User: One lysine stands out on this target, a SAM-dependent methyltransferase from Cyanophyceae: it sits in a helix, among acidic neighbors, and a tyrosine of a nanobody lies against it. These are the sequences.
Target: MKNSIQNHYQNLASQYDKFWGDSSQFINFLTQAIIENLQLKPTDILVDLGCGTGIYSKEIRAQINLKNKIICVDPSDKMLEKIPNNSYYQTVVKDAVEFANEPGNYDKILIKEMIHHIDNKEKLLKGLFYRLNKQGILLIILLPPTIEYPLFKQALSVYESVQPHYNDLVNLCENIGFKTKVNFIDYNVSISKEKYFNMVKNRYMSLLSRFNDEELEQGLIEMRENYTNVSNLEFCDRFVFLVAKK
Starting nanobody, the first parent: QVQLQESGGGLVQAGGSLRLSCTASGRTYIVITMGWFRQAPGKDREFVAAIRWRGGSTDNAGSVKGRFTISRDNAKNTVYLQMNSLKPEDTAVYYCAANVGISRRDPSKYAYWGQGTQVTVSS

The predicted pose of the binder on its target:
Amino acid sequence: MKNSIQNHYQNLASQYDKFWGDSSQFINFLTQAIIENLQLKPTDILVDLGCGTGIYSKEIRAQINLKNKIICVDPSDKMLEKIPNNSYYQTVVKDAVEFANEPGNYDKILIKEMIHHIDNKEKLLKGLFYRLNKQGILLIILLPPTIEYPLFKQALSVYESVQPHYNDLVNLCENIGFKTKVNFIDYNVSISKEKYFNMVKNRYMSLLSRFNDEELEQGLIEMRENYTNVSNLEFCDRFVFLVAKK
Amino acid sequence: QVQLQESGGGLVQAGGSLRLSCTASGRTYIVITMGWFRQAPGKDREFVAAIRWRGGSTDNAGSVKGRFTISRDNAKNTVYLQMNSLKPEDTAVYYCAANVGISRRDPSKYAYWGQGTQVTVSS
């Protein structure tokens, strides 16, 4: 792995799910909450919009026997290569806004942690409203306005300056015609300090790509000073579950 | 890396009220949980209340539930313990503590402690 360090940013996508996903308990827990908030039925047609390497689509299929292929949409063909080409998944290399505005009818749509990358959120959400069948559910999962992650100060400050408040999305969805509900899903994390520091070093979240190698190393030194007296880092990973029903 | 300073202790009659304050300084951004503990002479340090620095969820020991309220003012880096309906059994040294983790009740998980403030409740 370390032998191809020159393409760190391109490697980040393939490693992100691996580092966070090494906690199978976490992925299992969050997927149970996803299934519940989508009210997912075996006969549903599910879209995983911005699916990445498909880790949650795979876990959804492990927990519920869907009769239809999960439609896994991502603009990156490299990420979609991690999803098996079989009878369980249909992969679509496509921008989310383009997908939302093409013909199709779906029962449930999942957007996990990618909505903040979309410039024209209104065009996306309007398109998805028309793609959803009657009684269909759009589930948007995002991080809250502030996080408890044990990052260095500058990373936390940058996060707080750019993370939109979920109420803006609620208002937008309701103006389009969705009936919305917001749930908070909390998972308590206990992770090896050294594992987490390595995840930060490898820029496990997109925020960390804003720091060059020298700035990131200075941040890691700060983190070592902050957490000298602990071997495990404990924090709450809170997710905002915006349930938008047609 | 975090310094804690309590204030507001003192002598009060049973049934009275008192408000403790705890001001944090230094690298306060690393704090996840703030707690109050107390220790009466000859007894072990006992959990009183805790609050999440962000999000504000609280936890109170059963012996003080309904009587004590923990709150925070993040702009002032300060946590308060409002103590109402005080009893002689509440007499103790009260300690403010900070945890860089999520544990609320276990004093061994708190890395930073204030020096303590005496609360005395007379009958």
Which contacts hold the two together?

Reply: The lysine is the target's K153, and the binder's Y29, in CDR1, packs on it while hydrogen-bonding to E222 and N226. Nearby, R27 forms a salt bridge with E225, and I32 packs on F235. In CDR2, R52 pairs with E148 and R54 with E160. In CDR3, V100 packs on Y227, and I102 on N188, E234 and F235. All of this is computed, not measured: the complexes are model-built, and the binding effects are predictions scored from them.

User: Take Y29R/R54P first. Does the binder become less sticky toward the target?

Reply: Yes, far less sticky, by prediction, so the parent stays. Y29 packs on K153, and R54 packs on T146 and pairs with E160. With both swaps the model settles on no dependable placement, so there are no new contacts to compare. Arginine at 29 probably suits K153 poorly, since both are positively charged, but the two swaps can't be separated.

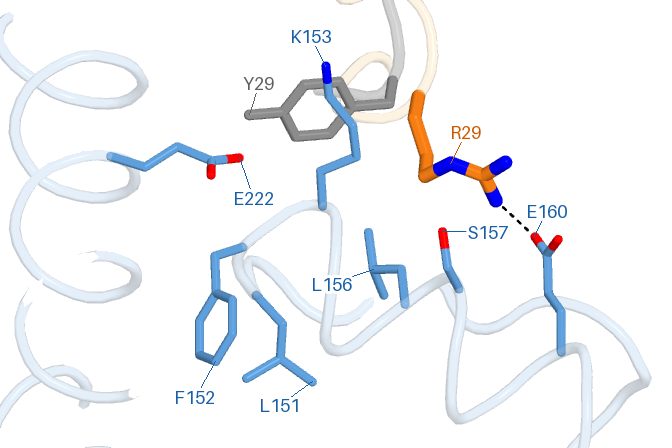
Y29R, with the old side chain in gray, the new one in orange and target residues including K153, L156 and E222 in blue. Each close-up shows one of several predicted models, with close polar atoms joined by dashes; the description keeps to bonds found in a majority of the models.

User: Next is R54S/I102M, in CDR2 and CDR3. Is this a weaker or stronger partner for the target?

Reply: Much weaker, the prediction says, and the parent is kept. R54 has its salt bridge with E160, and I102 packs on N188, E234 and F235. Serine has no charge to pair with E160, which may contribute. The interface is again not modelled reliably, so the part played by methionine stays open.

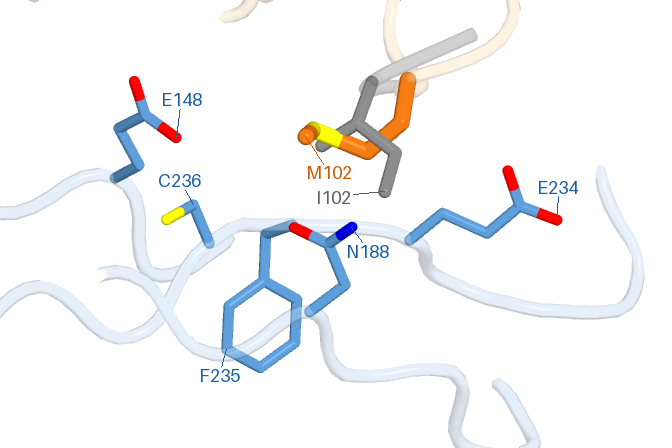
I102M beside target residues N188, E234 and F235.

User: G101R/I102T changes two neighbors in CDR3. Does it outperform the parent at binding?

Reply: No, it is predicted to underperform, and the parent stands. G101 only grazes E234, while R101 packs on V230 and E234. T102 still packs on E234 and F235 but loses N188. Threonine is smaller and more polar than isoleucine, so the lost packing may outweigh what arginine adds.

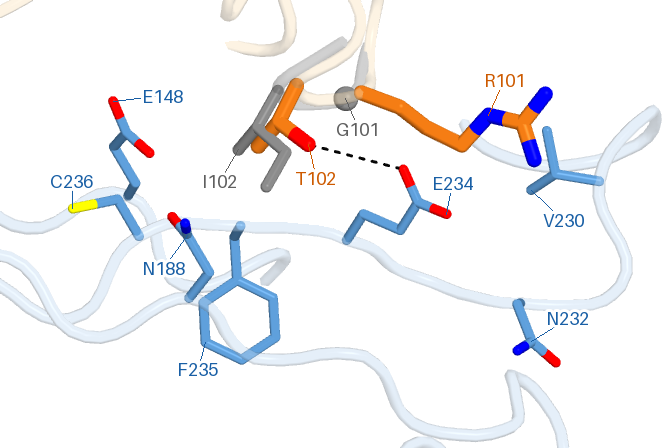
G101R and I102T near target residues N188, V230, E234 and F235.

User: What about R27M/Y112W? Does the binder become stickier?

Reply: No, much less sticky in the model's estimate, so neither swap is kept. R27 pairs with E225 and hydrogen-bonds to N226; Y112, in CDR3, just brushes N226. Methionine carries no charge to answer E225, a likely part of the loss. The pose is too uncertain to show what tryptophan does.

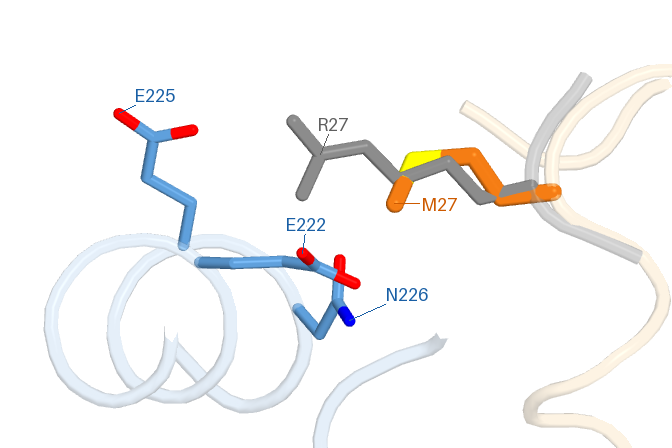
R27M facing target residues E222, E225 and N226.

User: R27Y/I32Y/S103R touches CDR1 twice and CDR3 once. Weaker or stronger?

Reply: Far weaker, as predicted, and the parent remains. R27 holds E225 and N226, I32 packs on F235, and S103 has marginal contact with E234. Tyrosine at 27, like methionine, can't form the salt bridge with E225, which may matter here. With three swaps and no trustworthy pose, the blame can't be divided.

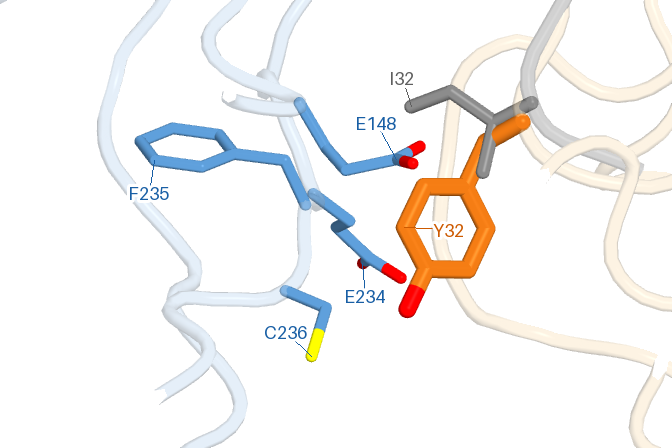
I32Y near target residues E148, E234 and F235.

User: G55H/D106N changes two positions with no steady contact in the parent, one in CDR2 and one in CDR3. Does it outperform?

Reply: Yes, it is predicted to outperform, and both swaps carry forward into a new parent. H55 now packs on the target's R238, where glycine had no side chain to offer. That contact is a plausible source of the gain. N106 still touches nothing steadily, so the contacts don't show whether it helps.

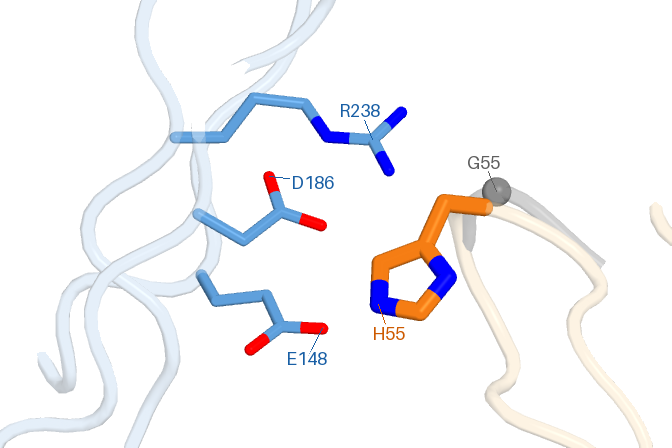
G55H near target residues E148, D186 and R238.

User: On that parent, R52Q/Y112A trims a charge in CDR2 and a ring in CDR3. Is the binder less sticky?

Reply: Neither less nor more: the predicted binding is about the same, and the parent stays. R52 has a salt bridge with E148; Q52 replaces it with a hydrogen bond and packing on the same residue, and R54 packs there too. A112 gives up only a slight touch on N226. Glutamine's polarity probably keeps E148 satisfied.

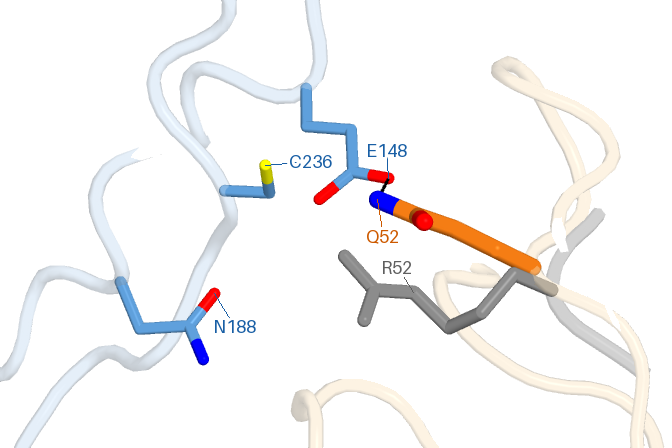
R52Q facing target residue E148, with N188 and C236 nearby.

User: G101H/I102L returns to the CDR3 neighbors. Is it a weaker or stronger partner?

Reply: Weaker, according to the prediction, so the parent is retained. H101 packs on V230 and E234 and hydrogen-bonds to the backbone of N232, while L102 keeps all of I102's contacts with N188, E234 and F235. Elsewhere, I32 loses its packing on E148. The contacts as a whole don't clearly explain the drop.

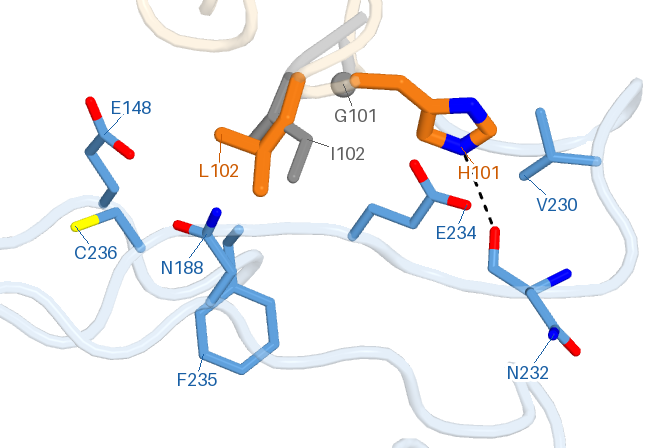
G101H and I102L near target residues N188, V230, N232, E234 and F235.

User: Does R27N/R54N, with one asparagine in CDR1 and one in CDR2, outperform the parent?

Reply: No, it is expected to underperform, and the parent holds. N27 keeps the hydrogen bond to N226 but loses the salt bridge with E225, being uncharged. That is the likeliest reason. At 54, arginine and asparagine alike only skim T146, I147 and E148. K109 gains a salt bridge with E234, yet the design still falls short.

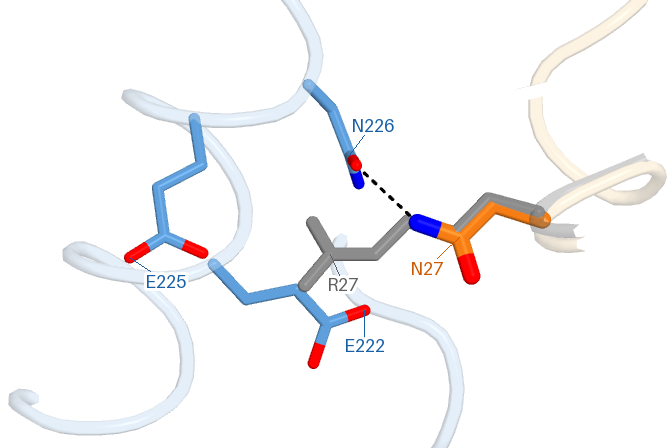
R27N facing target residues E222, E225 and N226.

User: With Y29I/R54H, does the binder become less sticky?

Reply: Yes, by a wide margin in the prediction, so the parent is unchanged. Y29 packs on K153 and hydrogen-bonds to E222 and N226. Isoleucine is greasy but can't form hydrogen bonds through its side chain, which may be costly here. No firm pose emerges, and histidine's share is unknown.

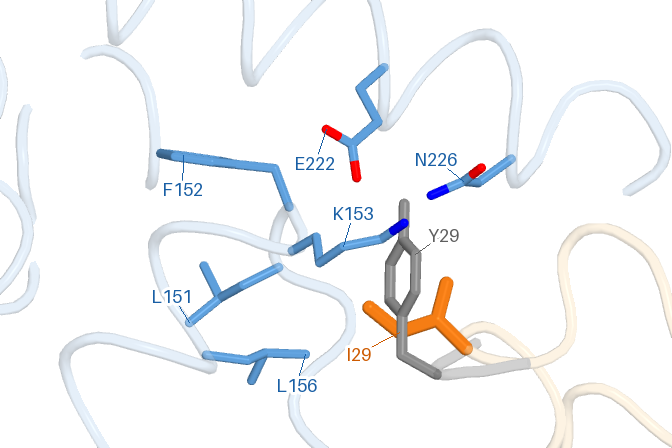
Y29I near target residues K153, L156, E222 and N226.

User: Y29S/H55G puts serine in CDR1 and restores glycine in CDR2. Weaker or stronger?

Reply: Much weaker, the model predicts, and the parent stays. Serine can hydrogen-bond but has no ring to cover K153, so lost packing is a reasonable suspect. H55's contact with R238 is also at stake, and without a settled interface the two swaps can't be told apart.

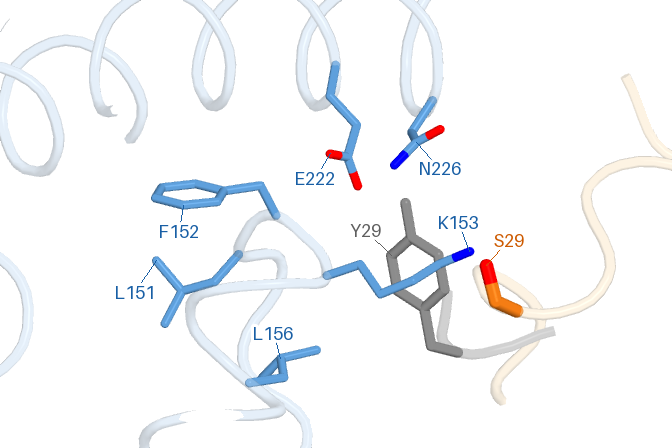
Y29S near target residues K153, L156, E222 and N226.

User: I30P/I32K/R54Y makes two swaps in CDR1 and one in CDR2. Does it outperform?

Reply: Yes, it is predicted to outperform, and all three swaps go into the new parent. P30 packs on N226 as I30 did. K32 keeps the packing on E148 and F235 and adds a hydrogen bond to Y227. Y54 packs on E148, where R54 made only passing contact. Y29 also gains packing on F152 and L156 and a hydrogen bond to the backbone of K153. These added contacts may explain the gain, though no single swap can claim it.

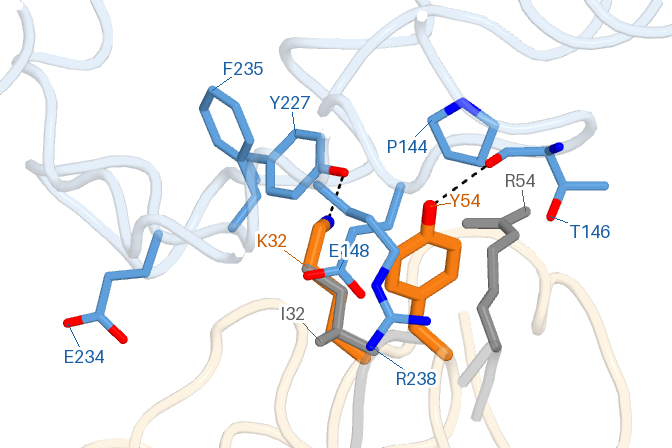
I32K and R54Y near target residues T146, E148, Y227 and F235.

User: From there, P30M/R52F/Y54W brings in bulkier side chains. Does the binder become stickier?

Reply: No, far less sticky by prediction, so the parent stays. M30 still packs on N226. W54 hydrogen-bonds to T146 and packs on I147, E148, C236 and R238, more than Y54 manages. But F52 makes no steady contact, and uncharged phenylalanine can't replace R52's salt bridge with E148, a probable cost. Y29 also loses its hydrogen bond to the K153 backbone, and H55 its packing on R238.

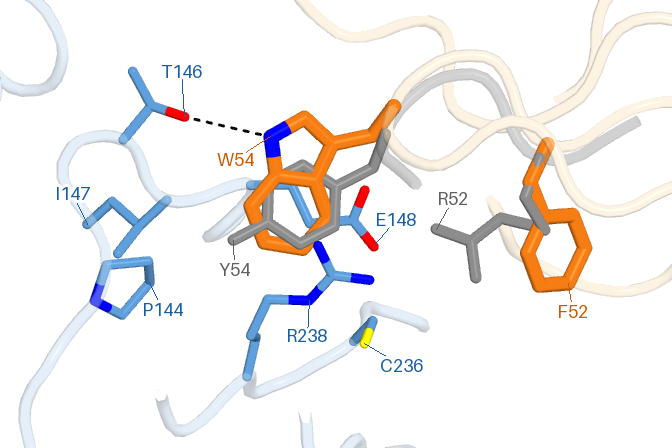
R52F and Y54W near target residues T146, I147, E148, C236 and R238.

User: Is H55G/I102L, in CDR2 and CDR3, a weaker or stronger partner?

Reply: Apparently neither: the two are predicted to bind about equally, and the parent is kept. G55 scarcely reaches R238. L102 keeps the packing on N188, E234 and F235 and the hydrogen bond from its backbone to E234. Leucine is about as large and greasy as isoleucine, which fits the even result. K32 gains packing on E234 and Y54 on C236, while S103 loses its backbone hydrogen bond to E234.

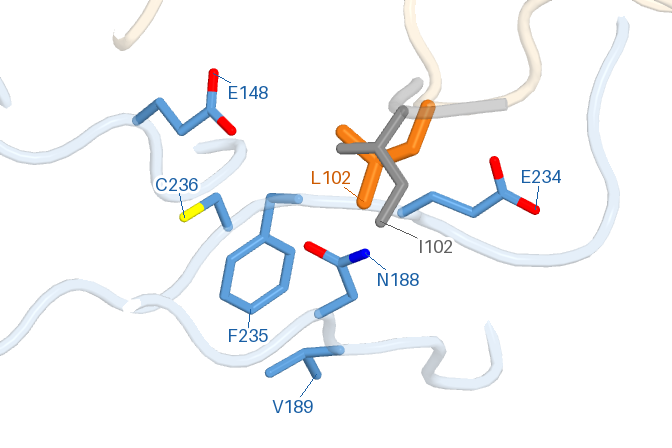
I102L near target residues N188, E234 and F235.

User: Does Y29F/I102Y/S103L outperform the parent?

Reply: No, it is predicted to underperform, and the parent remains. F29 still packs on K153 and L156 but loses its hydrogen bonds to E222, N226 and the K153 backbone, because phenylalanine lacks tyrosine's hydroxyl. That is a likely cause. Y102 gains hydrogen bonds to the backbone of N188 and V189, whereas L103 loses S103's backbone bond to E234.

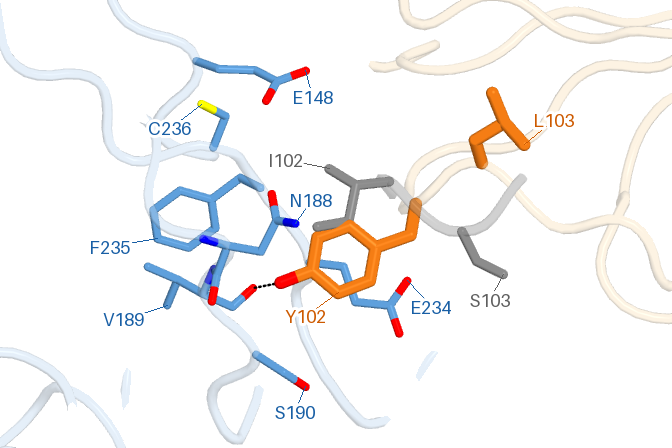
I102Y and S103L near target residues N188, V189, E234 and F235.

User: S57K/K109R places a lysine in CDR2 and trades one positive charge for another in CDR3. Is the binder less sticky?

Reply: No, stickier, by prediction, and both swaps are carried forward. S57 has no steady contact, while K57 forms a salt bridge with D186, the likeliest source of the gain. R109 keeps K109's salt bridge with E234. Y54 also packs on C236, though H55 loses R238.

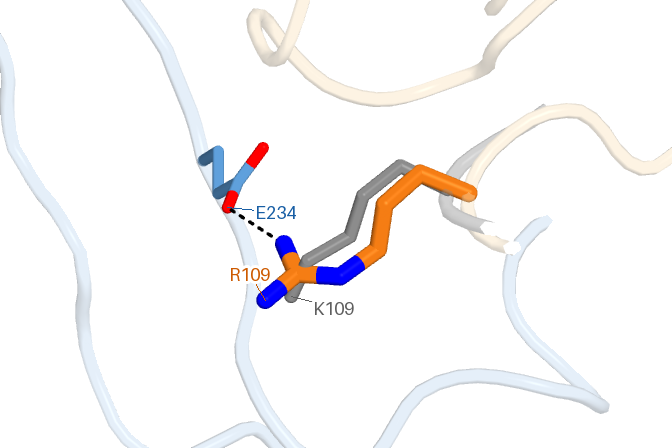
K109R facing target residue E234.

User: Which design is best overall?

Reply: This last one, predicted to bind far more strongly than the starting nanobody. It carries I30P, I32K, R54Y, G55H, S57K, D106N and K109R.
Final nanobody: QVQLQESGGGLVQAGGSLRLSCTASGRTYPVKTMGWFRQAPGKDREFVAAIRWYHGKTDNAGSVKGRFTISRDNAKNTVYLQMNSLKPEDTAVYYCAANVGISRRNPSRYAYWGQGTQVTVSS

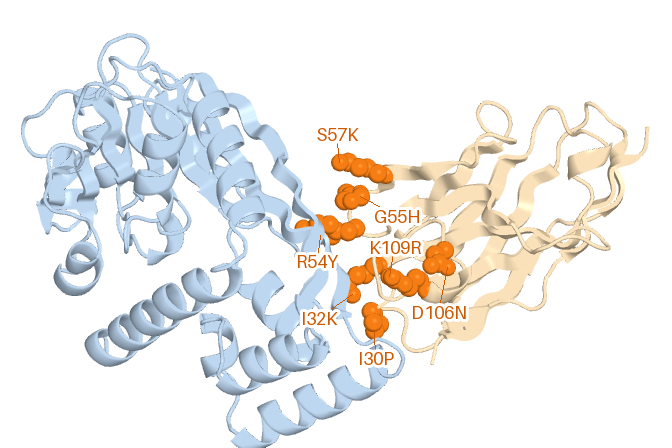
The whole final complex, with the target in pale blue, the binder in pale orange and the side chains that differ from the start as orange spheres.

User: So what does this target want from a binder?

Reply: Mostly positive charge for its acids, plus one well-placed tyrosine. The predictions favor arginine at 27 for E225, and tyrosine at 29, whose ring covers K153 while its hydroxyl hydrogen-bonds; every replacement tried at either position came in a losing design, though always with other swaps. Position 52 should stay polar toward E148: glutamine held level, while phenylalanine came in a heavy loss. Lysine at 57 for D186 and a positive residue at 109 for E234 look favorable.

Position 102 wants a greasy side chain such as isoleucine, with leucine a possible stand-in; threonine, methionine and tyrosine all came in losing designs. Lysine at 32 and tyrosine at 54 arrived together in a gain, so their separate worth is unsettled, and histidine at 55 seems optional. What to avoid is losing charge opposite the acids, stripping the ring or hydroxyl from 29, or trusting added contacts alone: bulkier side chains at 54 and 101 gained some in designs that still fell behind.